# Side-chain swaps in a nanobody against a Glycomyces YbaB/EbfC protein

The target is a YbaB/EbfC DNA-binding family protein from Glycomyces.

Target sequence: MQGDMHHRIAEVQRMAAELTAEAVSPDGAVRVVAGPAGEVKQIDLRLSAFELSGVELGEVTAAAVKTATSAADRELAARVRGLMSDVFEAEREANR

Starting nanobody (VHH), numbered sequentially along the chain: EVQLVESGGRLVRTGGSLRLSCAASGFNAIVFFTGWFRQAPGKEREVVAAIFDDDGDTWHADSVKGRFTISRDNAKNTVYLQMNSLKPEDTAVYYCAALTLPRTQSEISLYWGQGTQVTVSS

Every structure and binding verdict here comes from computation, not from experiment.

## Candidate 1: D57Y/L99R

For D57Y/L99R, the predicted call is much worse than the starting design. In the start, D57 in CDR2 forms a salt bridge with target R81, and L99 in CDR3 rests against target I9 and M84. The variant has no reliable docking geometry. Removing a charge pair and putting arginine among nonpolar side chains could both hurt, but their shares cannot be separated. The start remains the incumbent, the best design so far.

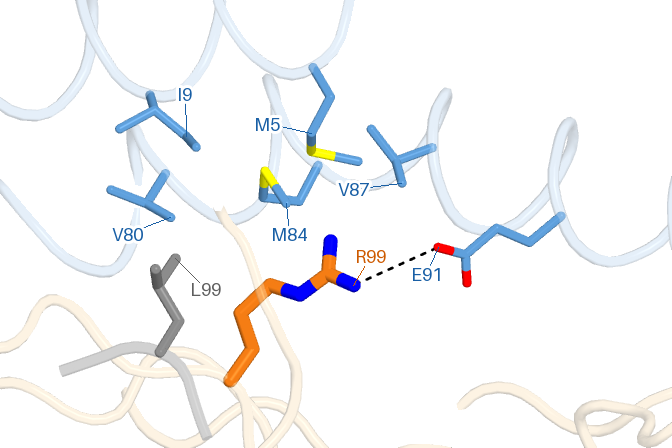
L99R beside target M5, I9, V80, M84, V87 and E91, with the old side chain gray, the new one orange and target residues blue. Only one of the repeated predictions is pictured each time, with dashes for its possible hydrogen bonds; only those that persist from model to model count as bonds in the text.

## Candidate 2: A50E

The computed effect of A50E on binding is strongly negative. The small A50 side chain in CDR2 lies against target F88, and with glutamate there the model cannot place the nanobody convincingly. A larger, charged group probably finds neither room nor a polar partner beside that ring. A50 stays.

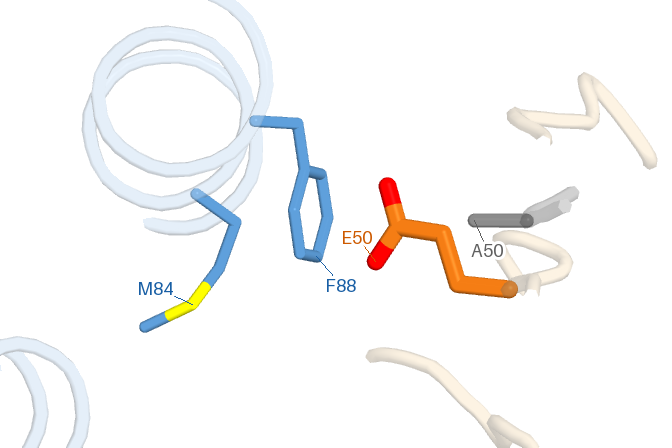
A50E with target M84 and F88.

## Candidate 3: F32R

Predicted binding with F32R worsens sharply. F32 in CDR1 covers L76, A77 and V80 on a target helix, whereas the arginine variant yields no dependable complex. The likely problem is that this nonpolar patch cannot compensate for stripping water from a charge. F32 is retained.

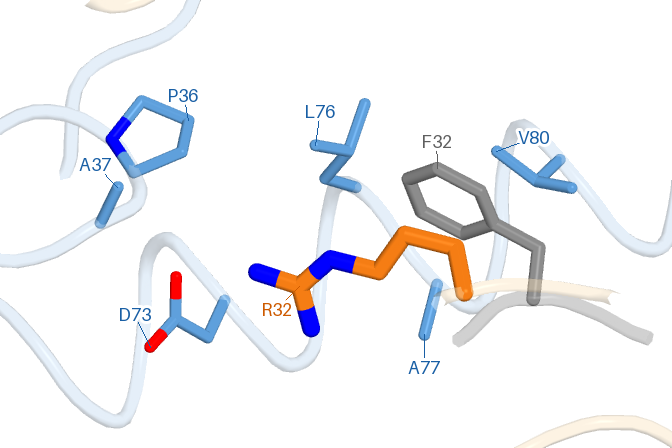
F32R near target P36, A37, D73, L76, A77 and V80.

## Candidate 4: R103K/E107L

As a variant of the incumbent, R103K/E107L is expected to bind about equally well. In CDR3, the salt bridge from R103 to target D73 gives way to lysine resting on target A37. Binder position 107 only grazes target Q13 with either side chain. That salt bridge seems dispensable, but with no gain the swaps are not kept.

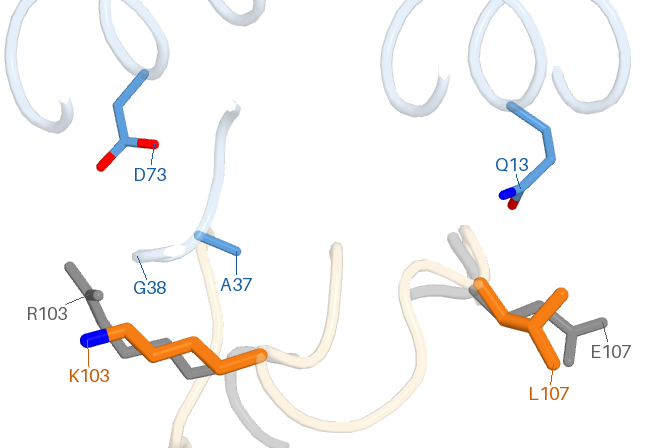
R103K/E107L with target Q13, A37, G38 and D73.

## Candidate 5: L99F/I108V

The modeled complex suggests that L99F/I108V tightens binding relative to the incumbent. Binder L99 touches target I9 and M84, while F99 spreads across target M5, I9, V12 and V80. Further along CDR3, V108 preserves isoleucine's packing against target I9, V12 and Q13, along with the backbone hydrogen bond to Q13.

Binder F32 also reaches target V12, and binder L110 meets target M5. The aromatic ring plausibly fills the space between the target's helices better, although neither swap is tested alone. Both carry forward.

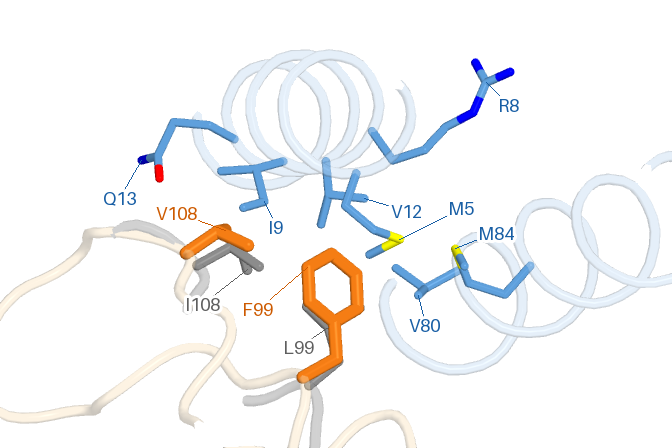
L99F/I108V among target M5, R8, I9, V12, Q13, V80 and M84.

## Candidate 6: F33S

After F33S, the nanobody is predicted to bind far more loosely. F33 in CDR1 nestles against target M84 and F88, and the serine version has no trustworthy bound arrangement. Serine is probably too short and polar to cover those hydrophobic side chains. The incumbent stands.

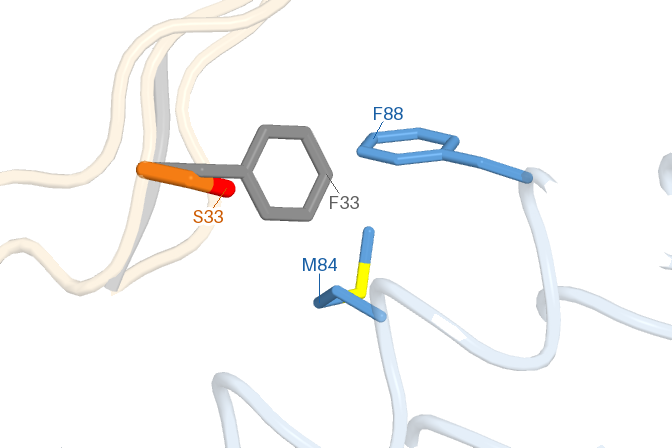
F33S next to target M84 and F88.

## Candidate 7: L110Q

L110Q gets a computed call of much worse. L110 in CDR3 contacts target M5, while glutamine leans on target I9 instead. A polar amide may be costly on this greasy stretch of helix, though the modest change in contacts does not fully explain so large a drop. L110 stays.

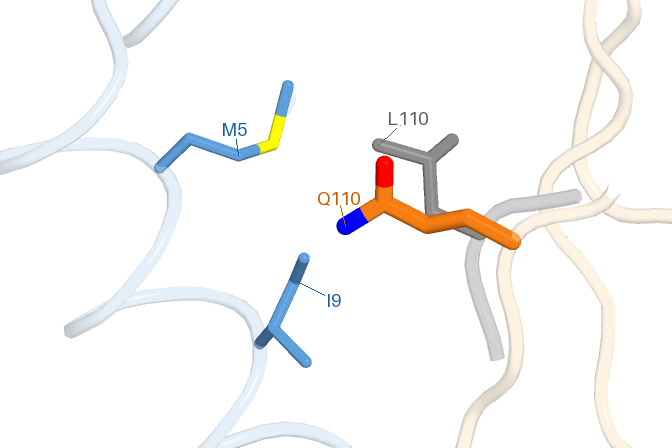
L110Q alongside target M5 and I9.

## Candidate 8: A50W

The effect of A50W on modeled binding is strongly negative. Tryptophan keeps alanine's contact with target F88 and adds target M84, but its neighbors pay for it. Binder F33 loses target F88, and binder W59 loses both its hydrogen bond to target E89 and its packing against target R92. The bulky ring appears to wedge open a close fit, so A50 is kept.

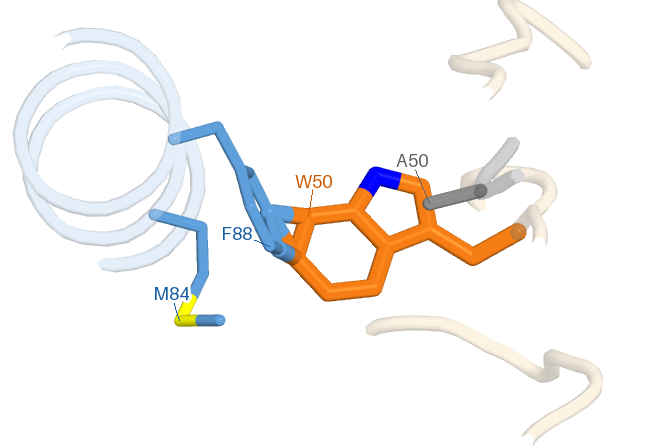
A50W with target M84 and F88.

## Candidate 9: F32Y/V108H

Binding with F32Y/V108H is predicted to worsen greatly. In the incumbent, F32 sits against target V12, L76, A77 and V80, and binder V108 against target I9, V12 and Q13. The variant gives no credible complex to inspect. Both swaps bring polar atoms into largely nonpolar surroundings, and either could be responsible. Neither is adopted.

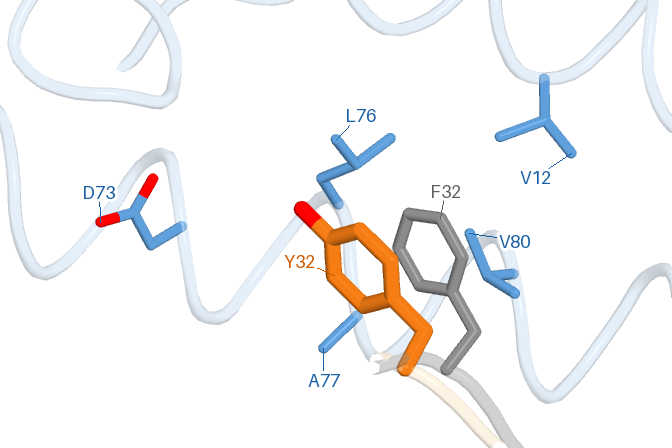
F32Y near target V12, D73, L76, A77 and V80.

## Candidate 10: F52W/S106R

Compared with the incumbent, F52W/S106R is a stronger predicted binder. In CDR2, W52 meets the same target residues as phenylalanine (R81, M84 and F88) with a broader ring. In CDR3, R106 retains serine's backbone hydrogen bond to target Q13. It adds hydrogen bonds to the backbone of target P36 and A37, plus packing and a salt bridge with target E39.

Elsewhere, binder F99 picks up target M84, and binder V47 contacts target E91. The gain could come from arginine's reach, tryptophan's extra surface or both. This pair joins the incumbent.

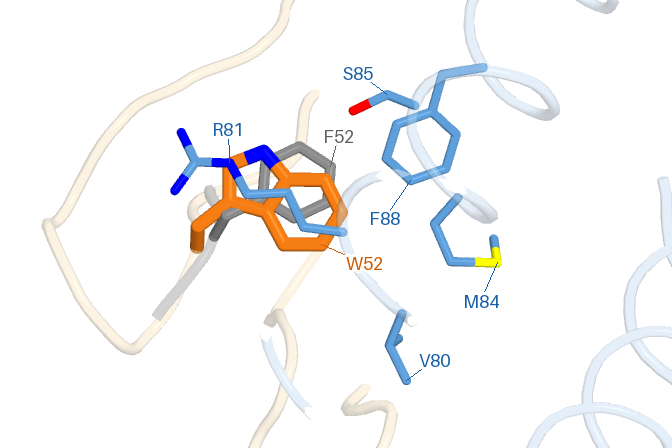
F52W beside target V80, R81, M84, S85 and F88.

## Candidate 11: F32I/A50I

Modeling suggests that F32I/A50I loosens binding substantially. Binder I32 holds only V80 from the target patch that phenylalanine covers, while binder I50 still meets target F88. Binder F33 comes away from target M84 and F88, and binder W59 loses its hydrogen bond to target E89.

New contacts, such as binder L101 with target A16, do not compensate. Too little bulk at 32 and too much at 50 is a reasonable reading, and the pair is dropped.

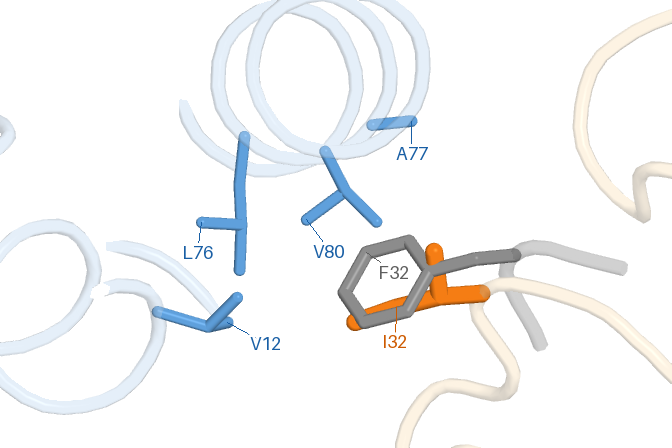
F32I with target V12, L76, A77 and V80.

## Candidate 12: R103Y/E107K

After R103Y/E107K, the nanobody is expected to bind much as before. Binder Y103 keeps arginine's contact with target A37 but gives up the salt bridge to target D73. Binder K107, like the glutamate it replaces, just brushes target Q13, which may be why a charge reversal is tolerated. The incumbent is unchanged.

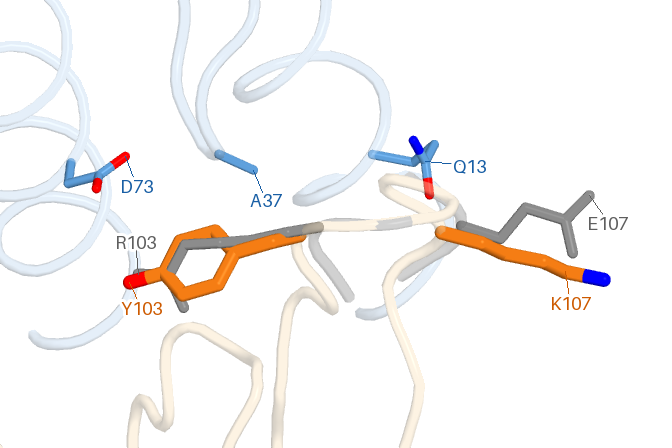
R103Y/E107K near target Q13, A37 and D73.

## Candidate 13: F99W

The predicted verdict on F99W is much worse. Binder W99 still touches target I9, V12, V80 and M84, trading M5 for R8. Some contacts appear, including binder F33 with target M5 and binder W112 with target Q2.

At the target's C-terminal end, however, E91 loses its packing with binder V47, E89 its hydrogen bond with binder W59, and R96 its salt bridge with binder D62. An oversized ring may shift how the whole nanobody sits. F99 stays.

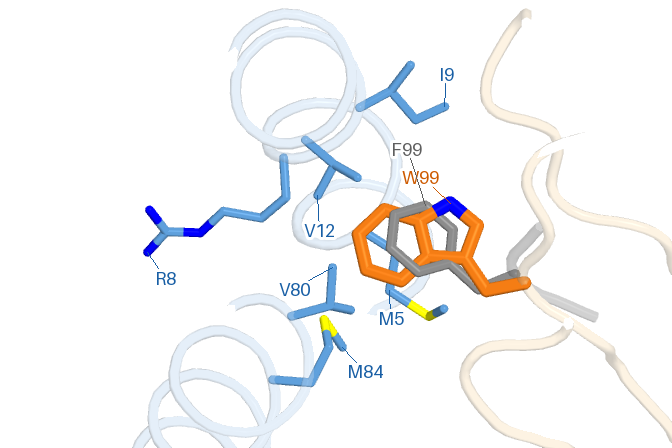
F99W among target M5, R8, I9, V12, V80 and M84.

## Candidate 14: I30K/W59T

I30K/W59T has a negative effect on computed binding. K30 in CDR1 touches target A37 and D73, just as isoleucine does. In CDR2, T59 hardly reaches target F88, whereas W59 lies against target F88 and R92 and hydrogen bonds to E89.

Binder L101 gains target A16 and P36, but the losses include binder H60's backbone hydrogen bond to target R92 and binder V47's contact with target M1. The contacts point toward W59T without isolating it. Neither swap is kept.

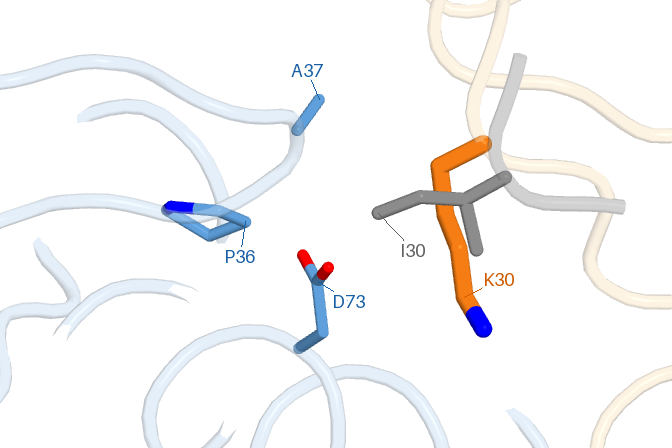
I30K beside target P36, A37 and D73.

## Candidate 15: F33V/F99L

Modeled binding with F33V/F99L worsens. Binder V33 keeps target F88 but lets go of M84. Binder L99 touches only target M84, leaving M5, I9, V12 and V80 behind. Both replacements are hydrophobic, so size and shape probably matter too, at one position or both. The phenylalanines remain.

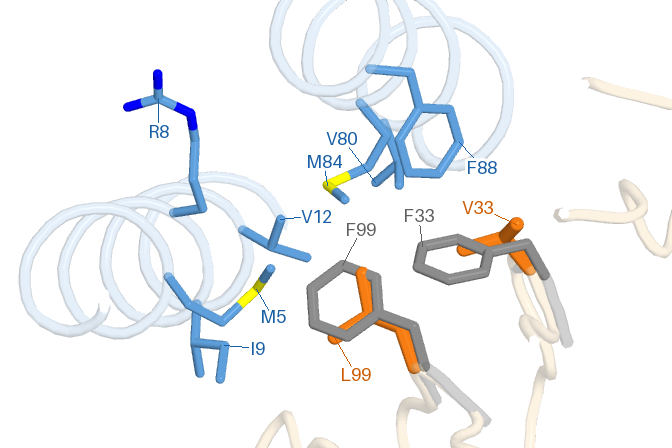
F33V/F99L with target M5, R8, I9, V12, V80, M84 and F88.

## Candidate 16: D55S

The D55S variant is predicted to be about as effective a binder as the incumbent. In CDR2, the salt bridge from D55 to target R81 becomes a serine hydrogen bond. A neutral polar partner may suffice because binder D57 also offers that arginine a negative charge. The swap is not carried forward.

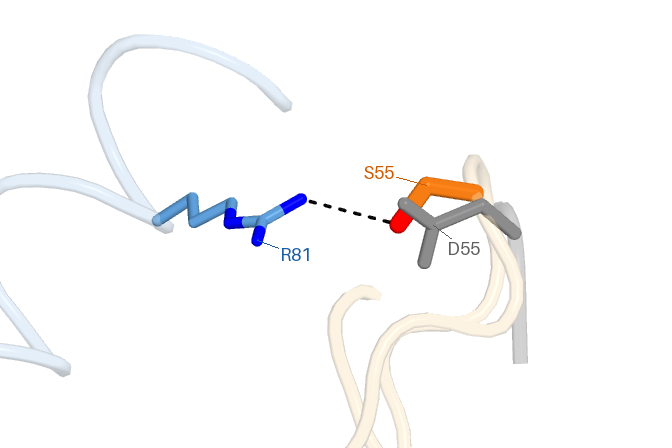
D55S next to target R81.

## Candidate 17: F32T/L101F

The modeled complex indicates that F32T/L101F greatly loosens binding. In CDR3, F101 extends leucine's contact with target A37 to A16, P36 and L76. Meanwhile, binder T32 retains only target V80, losing V12, L76 and A77. Binder W52 and F99 both lose target M84, and F99 also loses target M5.

Extra packing at the edge apparently cannot make up for a disturbed center, though the effect of L101F alone is unknown. The incumbent holds.

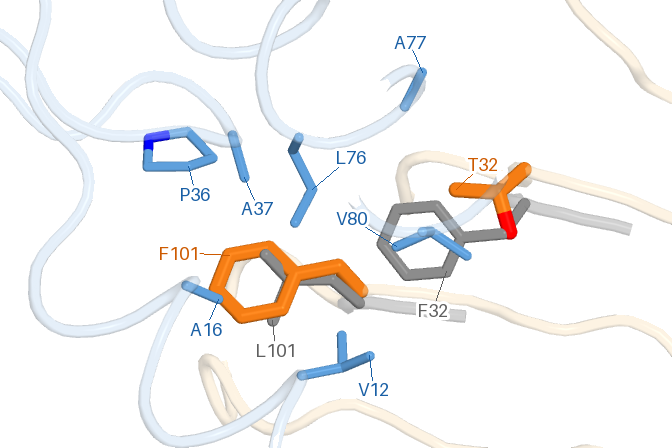
F32T/L101F among target V12, A16, P36, A37, L76, A77 and V80.

## Candidate 18: R103Y

After R103Y alone, predicted binding is about what it was. Tyrosine preserves this CDR3 position's contact with target A37 and forfeits the salt bridge to target D73. With no second swap involved, this is the cleanest sign that the charge pair is replaceable. R103 stays by default.

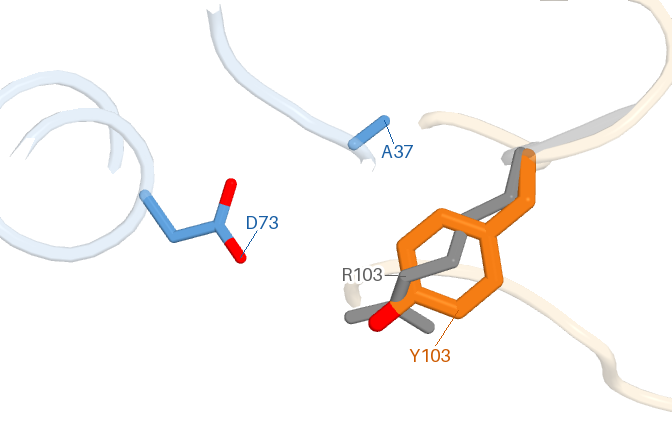
R103Y with target A37 and D73.

## Candidate 19: P102S

For P102S, the computed call is better. P102 in CDR3 has no consistent contact with the target, and serine only skims target A37. Next door, binder L101 gains target A16, while binder R106 loses its hydrogen bond to the backbone of target A37. Removing proline's backbone constraint may let the loop settle, but the contacts alone do not explain the gain. The swap is kept.

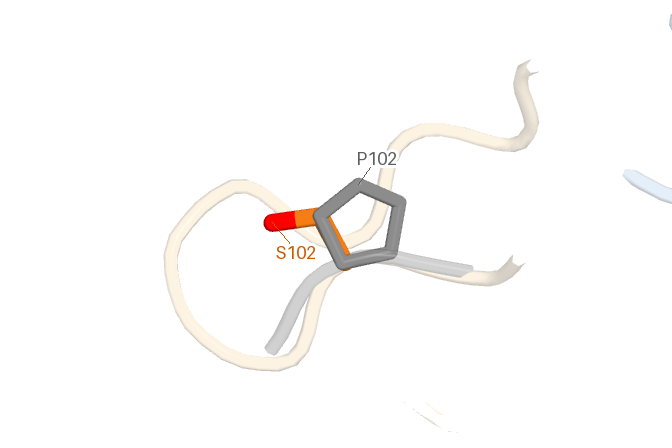
P102S, with no target residue close enough to be drawn.

## The resulting design

The best design overall is the start plus F52W/L99F/P102S/S106R/I108V. It is predicted to bind far better than the start, and its interface is modeled with confidence.

Final sequence: EVQLVESGGRLVRTGGSLRLSCAASGFNAIVFFTGWFRQAPGKEREVVAAIWDDDGDTWHADSVKGRFTISRDNAKNTVYLQMNSLKPEDTAVYYCAAFTLSRTQREVSLYWGQGTQVTVSS

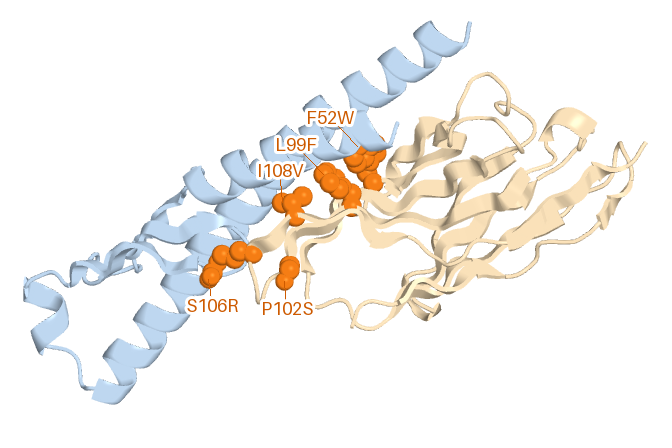
The whole final complex, with the target pale blue, the binder pale orange and side chains that differ from the start as orange spheres.

## What this target wants from a binder

The predictions favor a closely fitted aromatic center against the target's helices. Binder F32 covers target V12, L76, A77 and V80, while binder F33 and W52 share target M84 and F88. Binder F99 links target M5, I9 and V12 to V80 and M84. Phenylalanine looks the best size tried at 99, since tryptophan fares much worse and the leucine designs, which also differ elsewhere, rank lower.

Around that center, the models prefer a binder with a small alanine at 50, nonpolar side chains at 108 and 110, and tryptophan at 59 facing target F88, E89 and R92. Acidic binder residues complement the target's arginines, with D54, D55 and D57 at target R81 and binder D62 at target R92 and R96. The favored CDR3 has serine at 102 and an arginine at 106 that reaches target E39. Binder positions 55, 103 and 107 tolerate the swaps tried.

The predictions argue against putting charged or polar groups into the hydrophobic center, shrinking its aromatic rings, or overfilling binder positions 50 and 99, where a larger side chain can gain contacts locally while breaking others across the interface.